Engineer: The target is a NUDIX hydrolase from an unclassified Bacillus: MNNSIVLVVSVSIIRDEKILMIEENRPFAINKWNFPSGRIEKNEKIIVAAIREVKEETGLDVTLNHTTGVYNFTSDSNDQVILFHFIGEITDAEVNLGEEEIIDFKWINSAAILAMSDETLRNAKVIKQITNNILHKNFFSTAIFNKELLLH

The starting nanobody, numbered sequentially along its chain: DVQLVESGGGLVQAGGSLRLSCAASGFTLEIDYEYWGRQAPGKGREWVSGIDDDTGSTAYASSVKGRFTISRDNAKNTLYLQMNNLKPEDTALYYCVKIVVDTTSGLREARYFPYWGQGTQVTVSS

Computed backbone of the complex, before any changes:
Amino acid sequence: MNNSIVLVVSVSIIRDEKILMIEENRPFAINKWNFPSGRIEKNEKIIVAAIREVKEETGLDVTLNHTTGVYNFTSDSNDQVILFHFIGEITDAEVNLGEEEIIDFKWINSAAILAMSDETLRNAKVIKQITNNILHKNFFSTAIFNKELLLH
Amino acid sequence: DVQLVESGGGLVQAGGSLRLSCAASGFTLEIDYEYWGRQAPGKGREWVSGIDDDTGSTAYASSVKGRFTISRDNAKNTLYLQMNNLKPEDTALYYCVKIVVDTTSGLREARYFPYWGQGTQVTVSS
């Protein structure tokens, strides 16, 4: 059985009480909405990965100010995913989608995300779990990420 | 004003060497992490190598490990990337990134954000 564990960062960028979502059109995730997210590369710091993925997908320079914690779930592709989620903010910048497979974006409030059909979301259960944490302000300091001691 | 200025790119034959520099000025906040990235024509951004200034720990993408060496000269506030045994697939725009942390509002308000250089072109001919 394929038993890989995938390590992922995800960022909810909040502006004017709305959260940025992007629409993916990848070979295995057609027309599904998600937060900016991606895999942590080997030897990459977790916070660096989060900032890099936002820049790659949206063109935004995000400031990470909080975390909602760590999520452990089975993905739509049947992988076990360990996801580190961050809250981000931006100053007066516009989204500039930087990848061919990211076809749209929108700013949407928490209640509206919770009302979206599960079929329109990539990994809907974790998206809604994260969104509930945002709605209830379950935010933690980024200081919970200790200094990383990566070997080379 | 914060500035990151890369230099040292250019045209080089396969098997050759280049040393890239990233000169930094105007930083008033603590730098948490520094790294080099690159972007080849028609491809996405790729993380290449990073250094943790506090611990001195370095890391490399598998595609460059053993050929590239990252280093920092704190007296000159400059980050370096020594690139040896260059290959045509190393052709890219190389840019430096510094991740800063702002704790002036306390540890529960620690905020991490990036500064990006504009990049320097490296072209490796076969």

Analyst: Every structure and effect on binding here is computed, not measured.

Engineer: Can you tell me whether F113S improves or worsens predicted binding?

Analyst: Improves it, so this candidate becomes the incumbent. The binder's Phe113, in CDR3, rests against target Thr63. Serine keeps that contact and adds a hydrogen bond, so a small polar group may suit the threonine better.

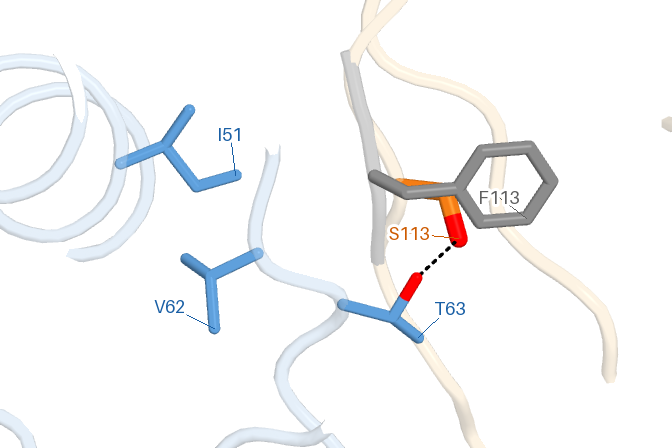
F113S near target Ile51, Val62 and Thr63, with the old side chain gray, the new one orange and target residues blue. Only one of the repeated predictions is pictured each time, with dashes for its possible hydrogen bonds; some don't hold up in repeat predictions, and the text doesn't count them.

Engineer: Does R108K improve predicted binding?

Analyst: No, it's roughly neutral, and the incumbent stays. In CDR3, arginine only grazes target Ser141. Lysine keeps the positive charge and forms a backbone hydrogen bond there, but binder Ile99 loses its packing on target Ile51.

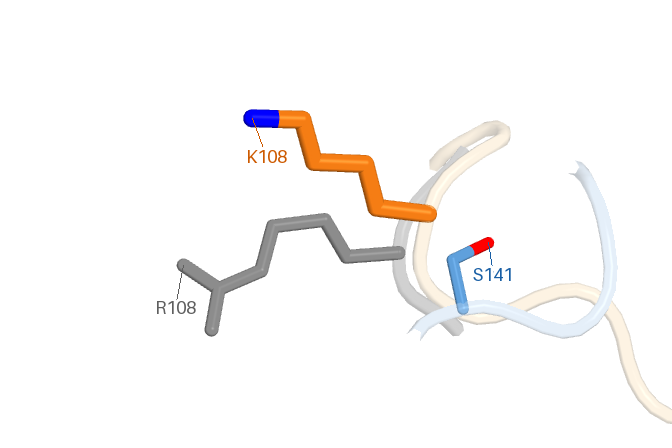
R108K beside target Ser141.

Engineer: Does Y35H render the binder less effective?

Analyst: No; it's predicted to be equally effective, so we keep tyrosine. This CDR1 residue packs against target Val48, whereas histidine just brushes Lys55 and Asp61. That packing seems dispensable.

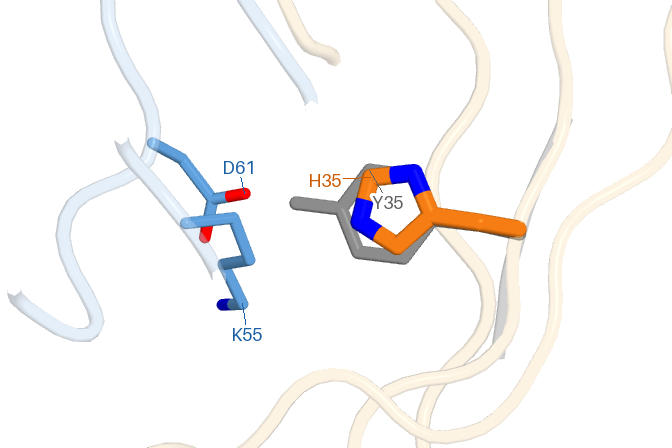
Y35H near target Lys55 and Asp61, with the old binder laid onto the new pose.

Engineer: Would D32F+L107G be a stronger or a weaker candidate?

Analyst: Stronger, the predictions suggest, and both swaps carry forward. CDR1's Asp32 gives up salt bridges to target Lys45 and Lys147, while phenylalanine lies against Lys45, Ile47 and Val48. Position 107, in CDR3, hardly meets the target either way. The binder shifts, and its Tyr35 and Arg45 gain polar bonds to target Asp61. Neither swap can take the credit alone.

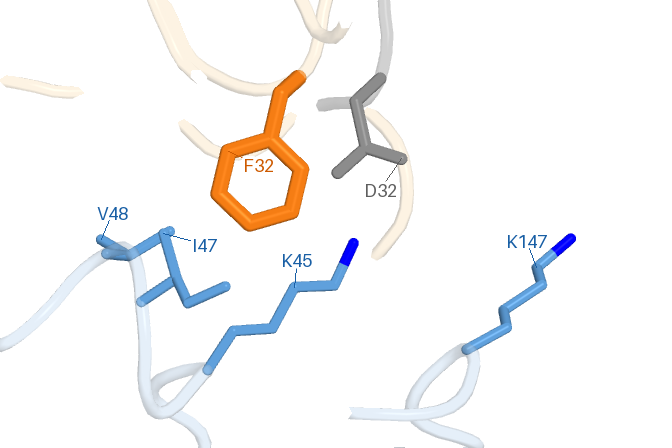
D32F among target Lys45, Ile47, Val48 and Lys147.

Engineer: Does F32Y improve or worsen binding?

Analyst: Worsens it in the prediction, so phenylalanine stays. Tyrosine keeps the same packing and adds a hydrogen bond to target Glu148. However, binder Trp47 loses contact with target Lys55 and Glu56, so accommodating the hydroxyl may disturb the fit elsewhere.

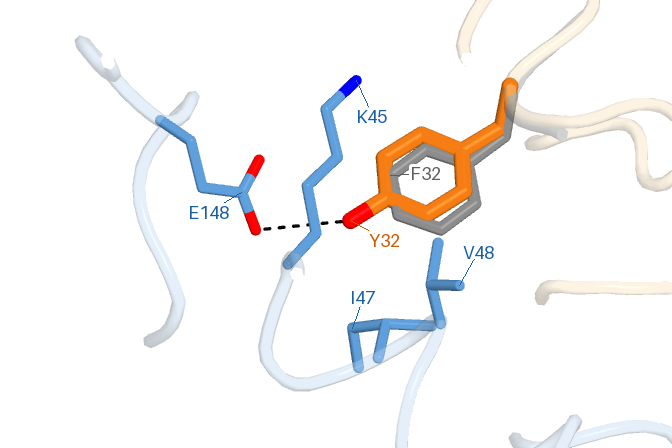
F32Y with target Lys45, Ile47, Val48 and Glu148.

Engineer: Does T55S+E109L improve predicted binding?

Analyst: No, it makes it worse, and we drop both. In CDR2, serine loses threonine's faint contacts around target Lys45 and Leu150. In CDR3, leucine skims target Ser141 and Ala143 as glutamate does. Binder Ser57 also loses its hydrogen bond to target Asn43, but the cause isn't clear.

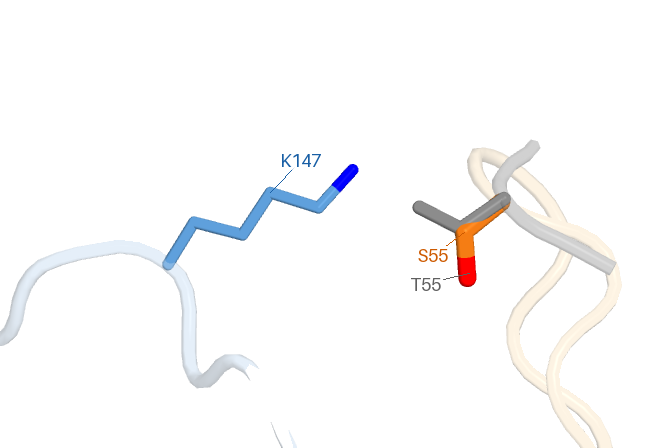
T55S near target Lys147, with the old binder laid onto the new pose.

Engineer: Does S57V+D102E make the binder less effective?

Analyst: No, more effective by prediction, and it's the new incumbent. In CDR2, valine packs against target Asn43, replacing serine's hydrogen bond to that backbone. CDR3's position 102 has no lasting contact before or after. Valine is the more visible change, though its effect isn't isolated.

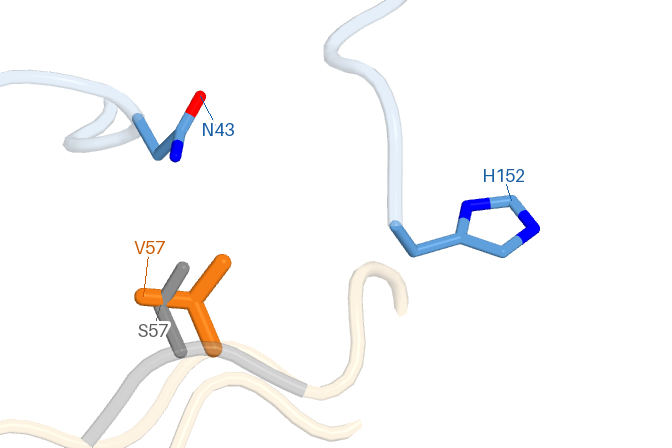
S57V near target Asn43 and His152.

Engineer: Would R108Y+Y112I be stronger or weaker?

Analyst: Much weaker, as modelled, so the incumbent holds. Tyrosine at 108 loses the backbone hydrogen bond Arg108 now makes to target Ser141, and binder Ala110 loses its own. Isoleucine retains Tyr112's packing on target Ile47 and Thr142 and its backbone bond to Leu64. The pair may unsettle this stretch of CDR3.

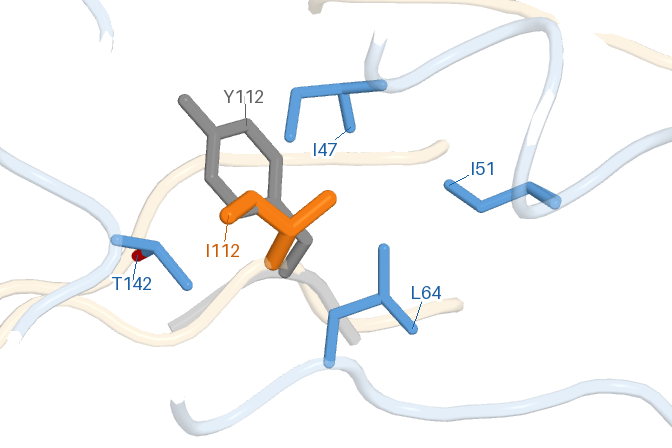
Y112I among target Ile47, Ile51, Leu64 and Thr142.

Engineer: Can you tell me whether T55I+S113R helps or hurts?

Analyst: It hurts predicted binding, and neither is kept. Isoleucine presses on target Lys45 and Leu150, and arginine on Thr63, where the incumbent's residues now sit loosely. Binder Val57 comes away from target Asn43, so the added bulk may displace other contacts.

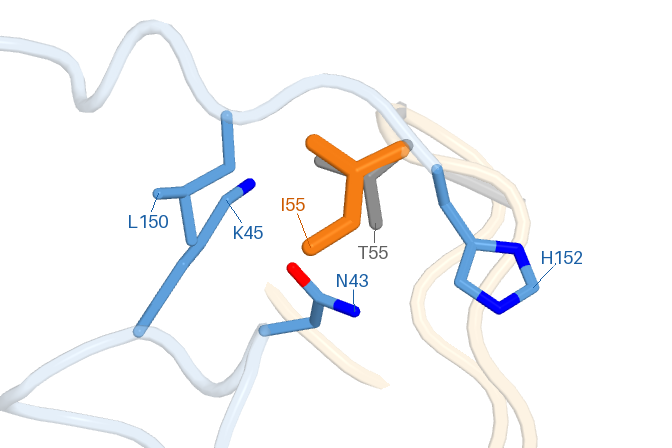
T55I with target Asn43, Lys45, Leu150 and His152.

Engineer: Does Y33I+V97H improve predicted binding?

Analyst: No, it makes it far worse, so we discard it. In CDR1, isoleucine keeps Tyr33's contact with target Val48 and adds Lys45. At the base of CDR3, histidine loses valine's light touch on target Asp61. The binder shifts, pulling its Tyr35 off target Ile51 and Lys55. Either swap could be responsible.

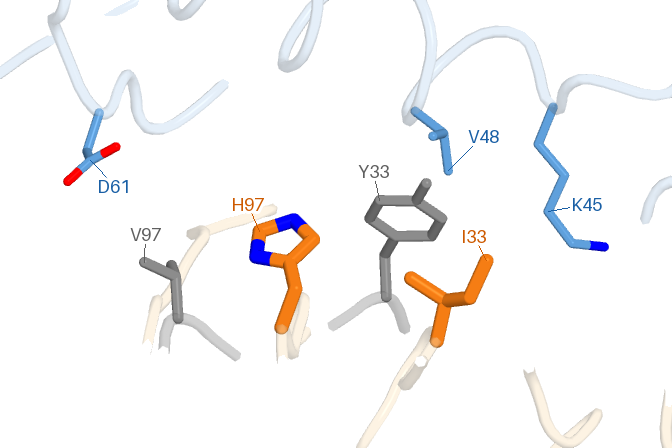
Y33I+V97H with target Lys45, Val48 and Asp61.

Engineer: Does F32A+R111W render the binder less effective?

Analyst: No, it's predicted to be more effective, and takes over as incumbent. Alanine gives up nearly all of Phe32's packing. In CDR3, tryptophan lies against target Asn65, replacing arginine's contact with Thr63 and salt bridge to Glu89. Binder Gly44 and Arg45 gain backbone hydrogen bonds to target Asn96. The credit can't be divided, but in this combination neither the ring at 32 nor that salt bridge is needed.

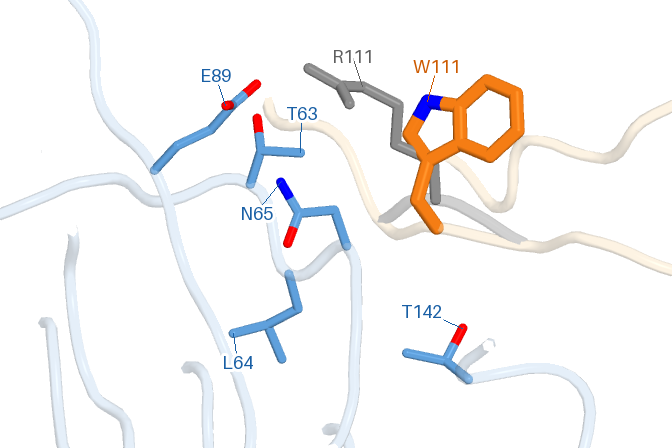
R111W near target Thr63, Leu64, Asn65, Glu89 and Thr142.

Engineer: Would Y33D+G107D make a stronger or a weaker candidate?

Analyst: Far weaker, the predictions say, and the incumbent stands. Asp33 puts a charge against hydrophobic target Val48, plausibly a poor match despite also reaching Lys45. Asp107 loses glycine's slight contact with target Ala143. The binder moves, and its Tyr35 lets go of target Lys55 and Asp61.

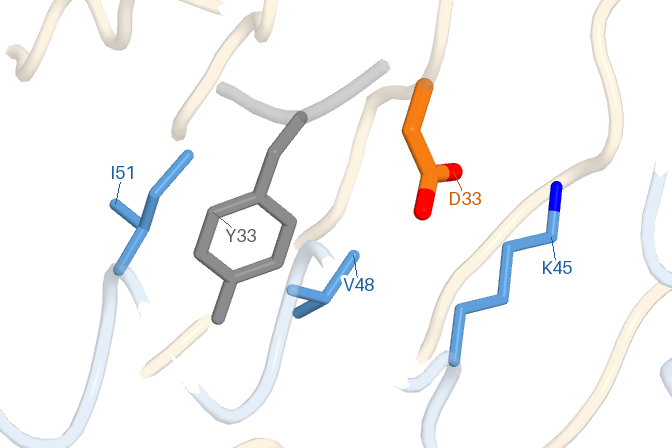
Y33D with target Lys45, Val48 and Ile51.

Engineer: Does D52N+S113N improve or worsen binding?

Analyst: Worsens it greatly in the prediction, so both are dropped. CDR2's Asp52 forms a salt bridge with target Lys45, which neutral asparagine cannot, while Ser113 only grazes target Thr63. The lost charge is a plausible cause, but this candidate has no reliable placement from which to read new contacts.

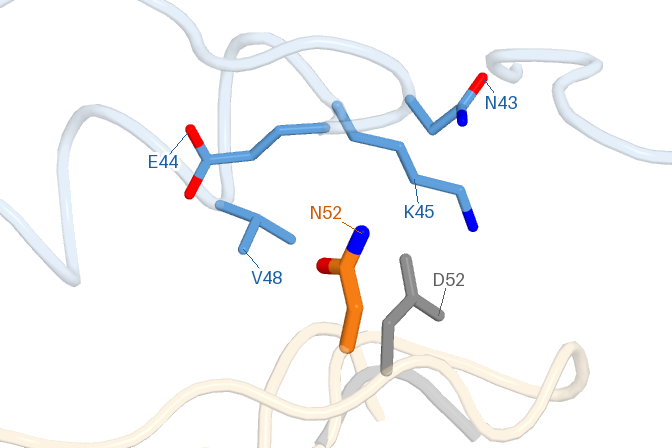
D52N near target Asn43, Glu44, Lys45 and Val48, with the variant laid onto the earlier design's pose.

Engineer: Does A110S+S113Y improve predicted binding?

Analyst: No, it makes it worse, and we keep neither. Ser110 preserves alanine's backbone bonds to target Ser141 and Thr142 and adds hydrogen bonds to Thr142 and Ala143. Tyr113 leans on target Thr63, while binder Tyr95 loses its bond to target Asp61. Bulk at 113 may be the problem, consistent with phenylalanine and arginine there.

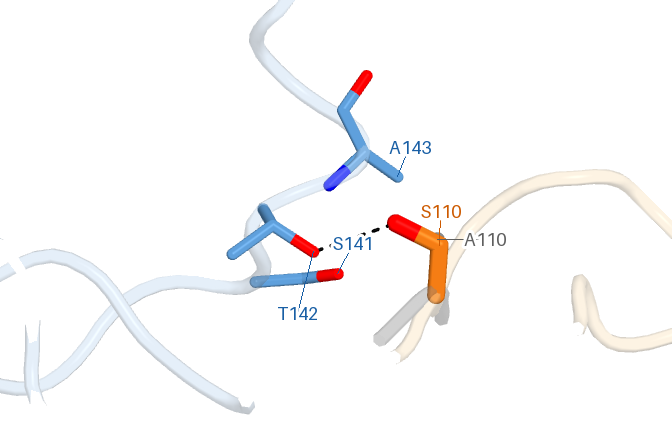
A110S beside target Ser141, Thr142 and Ala143.

Engineer: Does G107D+E109M leave the binder less effective?

Analyst: No; equally effective as modelled, so nothing changes. Asp107 skims target Ala143 as glycine does, and methionine settles on Ser141, which glutamate only brushes. Aspartate being tolerated here points to Y33D as the likelier cause of the earlier drop.

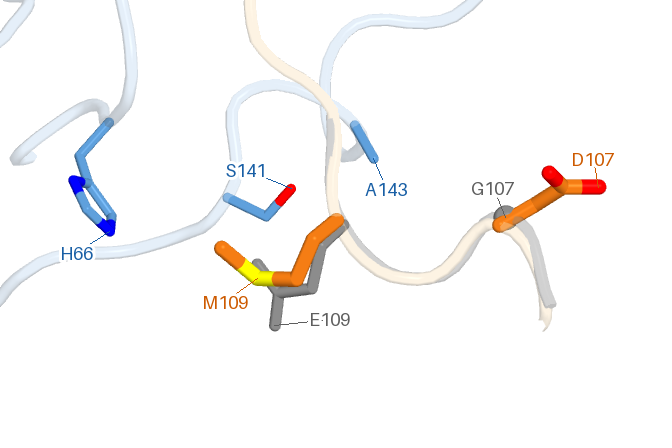
G107D+E109M near target His66, Ser141 and Ala143.

Engineer: Would G107A be stronger or weaker?

Analyst: Neither; the prediction is about equivalent, and glycine stays. Both residues scarcely reach target Ala143, so the extra methyl probably has little to act on.

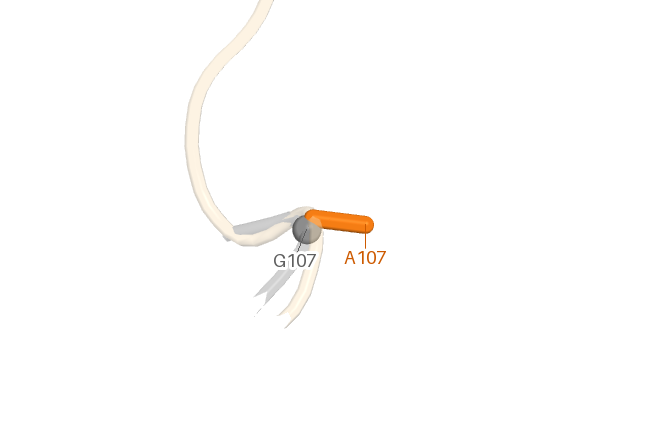
G107A, with no target residue close enough to be drawn.

Engineer: Can you tell me whether Y35F+D52P improves or worsens predicted binding?

Analyst: Worsens it sharply, so the incumbent remains. Phenylalanine lacks the hydroxyl that bonds Tyr35 to target Asp61, and moves to Val48. Proline gives up Asp52's salt bridge to target Lys45. The binder shifts, and its Arg45 loses target Asp61 and Asn96. Both swaps remove polar links, so either may contribute.

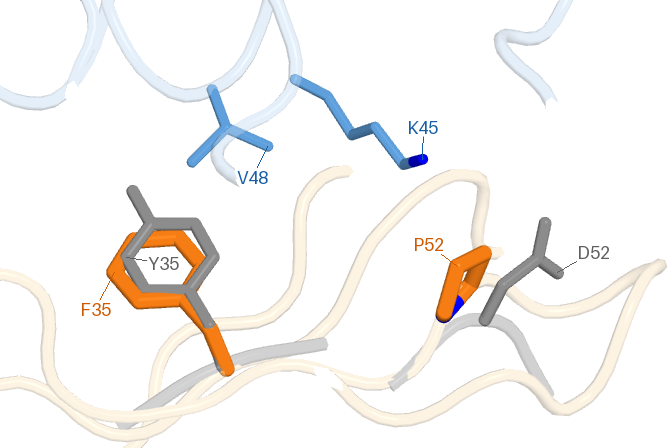
Y35F+D52P near target Lys45 and Val48, with the old binder laid onto the new pose.

Engineer: Which design is best overall?

Analyst: The one carrying D32A+S57V+D102E+L107G+R111W+F113S. It's predicted to bind far better than the start, with a confidently modelled interface: DVQLVESGGGLVQAGGSLRLSCAASGFTLEIAYEYWGRQAPGKGREWVSGIDDDTGVTAYASSVKGRFTISRDNAKNTLYLQMNNLKPEDTALYYCVKIVVETTSGGREAWYSPYWGQGTQVTVSS

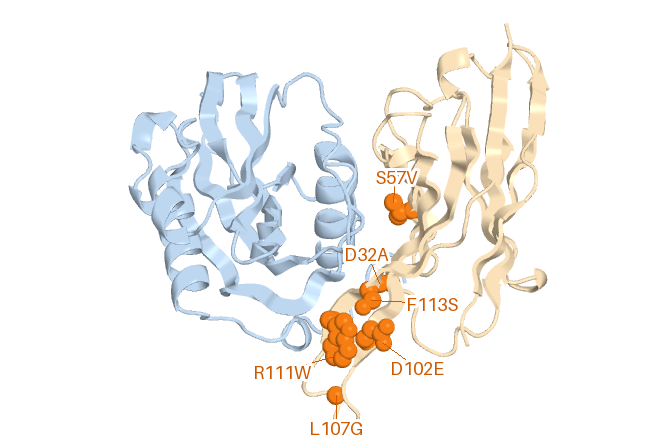
The final complex, with the target pale blue, the binder pale orange and side chains that differ from the start as orange spheres.

Engineer: What does this target want from a binder?

Analyst: The predictions favor negative charge facing target Lys45, supplied by binder Asp52 and Asp54, and hydrogen-bond donors around target Asp61, from binder Tyr35, Arg45 and Tyr95. Hydrophobic side chains cover a target helix, with binder Tyr33 on Val48, Ile99 on Ile51, Tyr112 on Ile47, and Trp47 along Arg52, Lys55 and Glu56. CDR3 holds on through backbone bonds, from Arg108 and Ala110 to target Ser141 and from Tyr112 to target Leu64.

They also favor small serine at binder position 113 and, as a pair, alanine at 32 with tryptophan at 111. Position 107 looks tolerant. Avoid bulk at 113, and be wary of replacing Tyr33 or Asp52, although those large predicted losses all come from paired swaps. An added hydrogen bond or closer packing is no guarantee of a gain, especially when contacts elsewhere give way.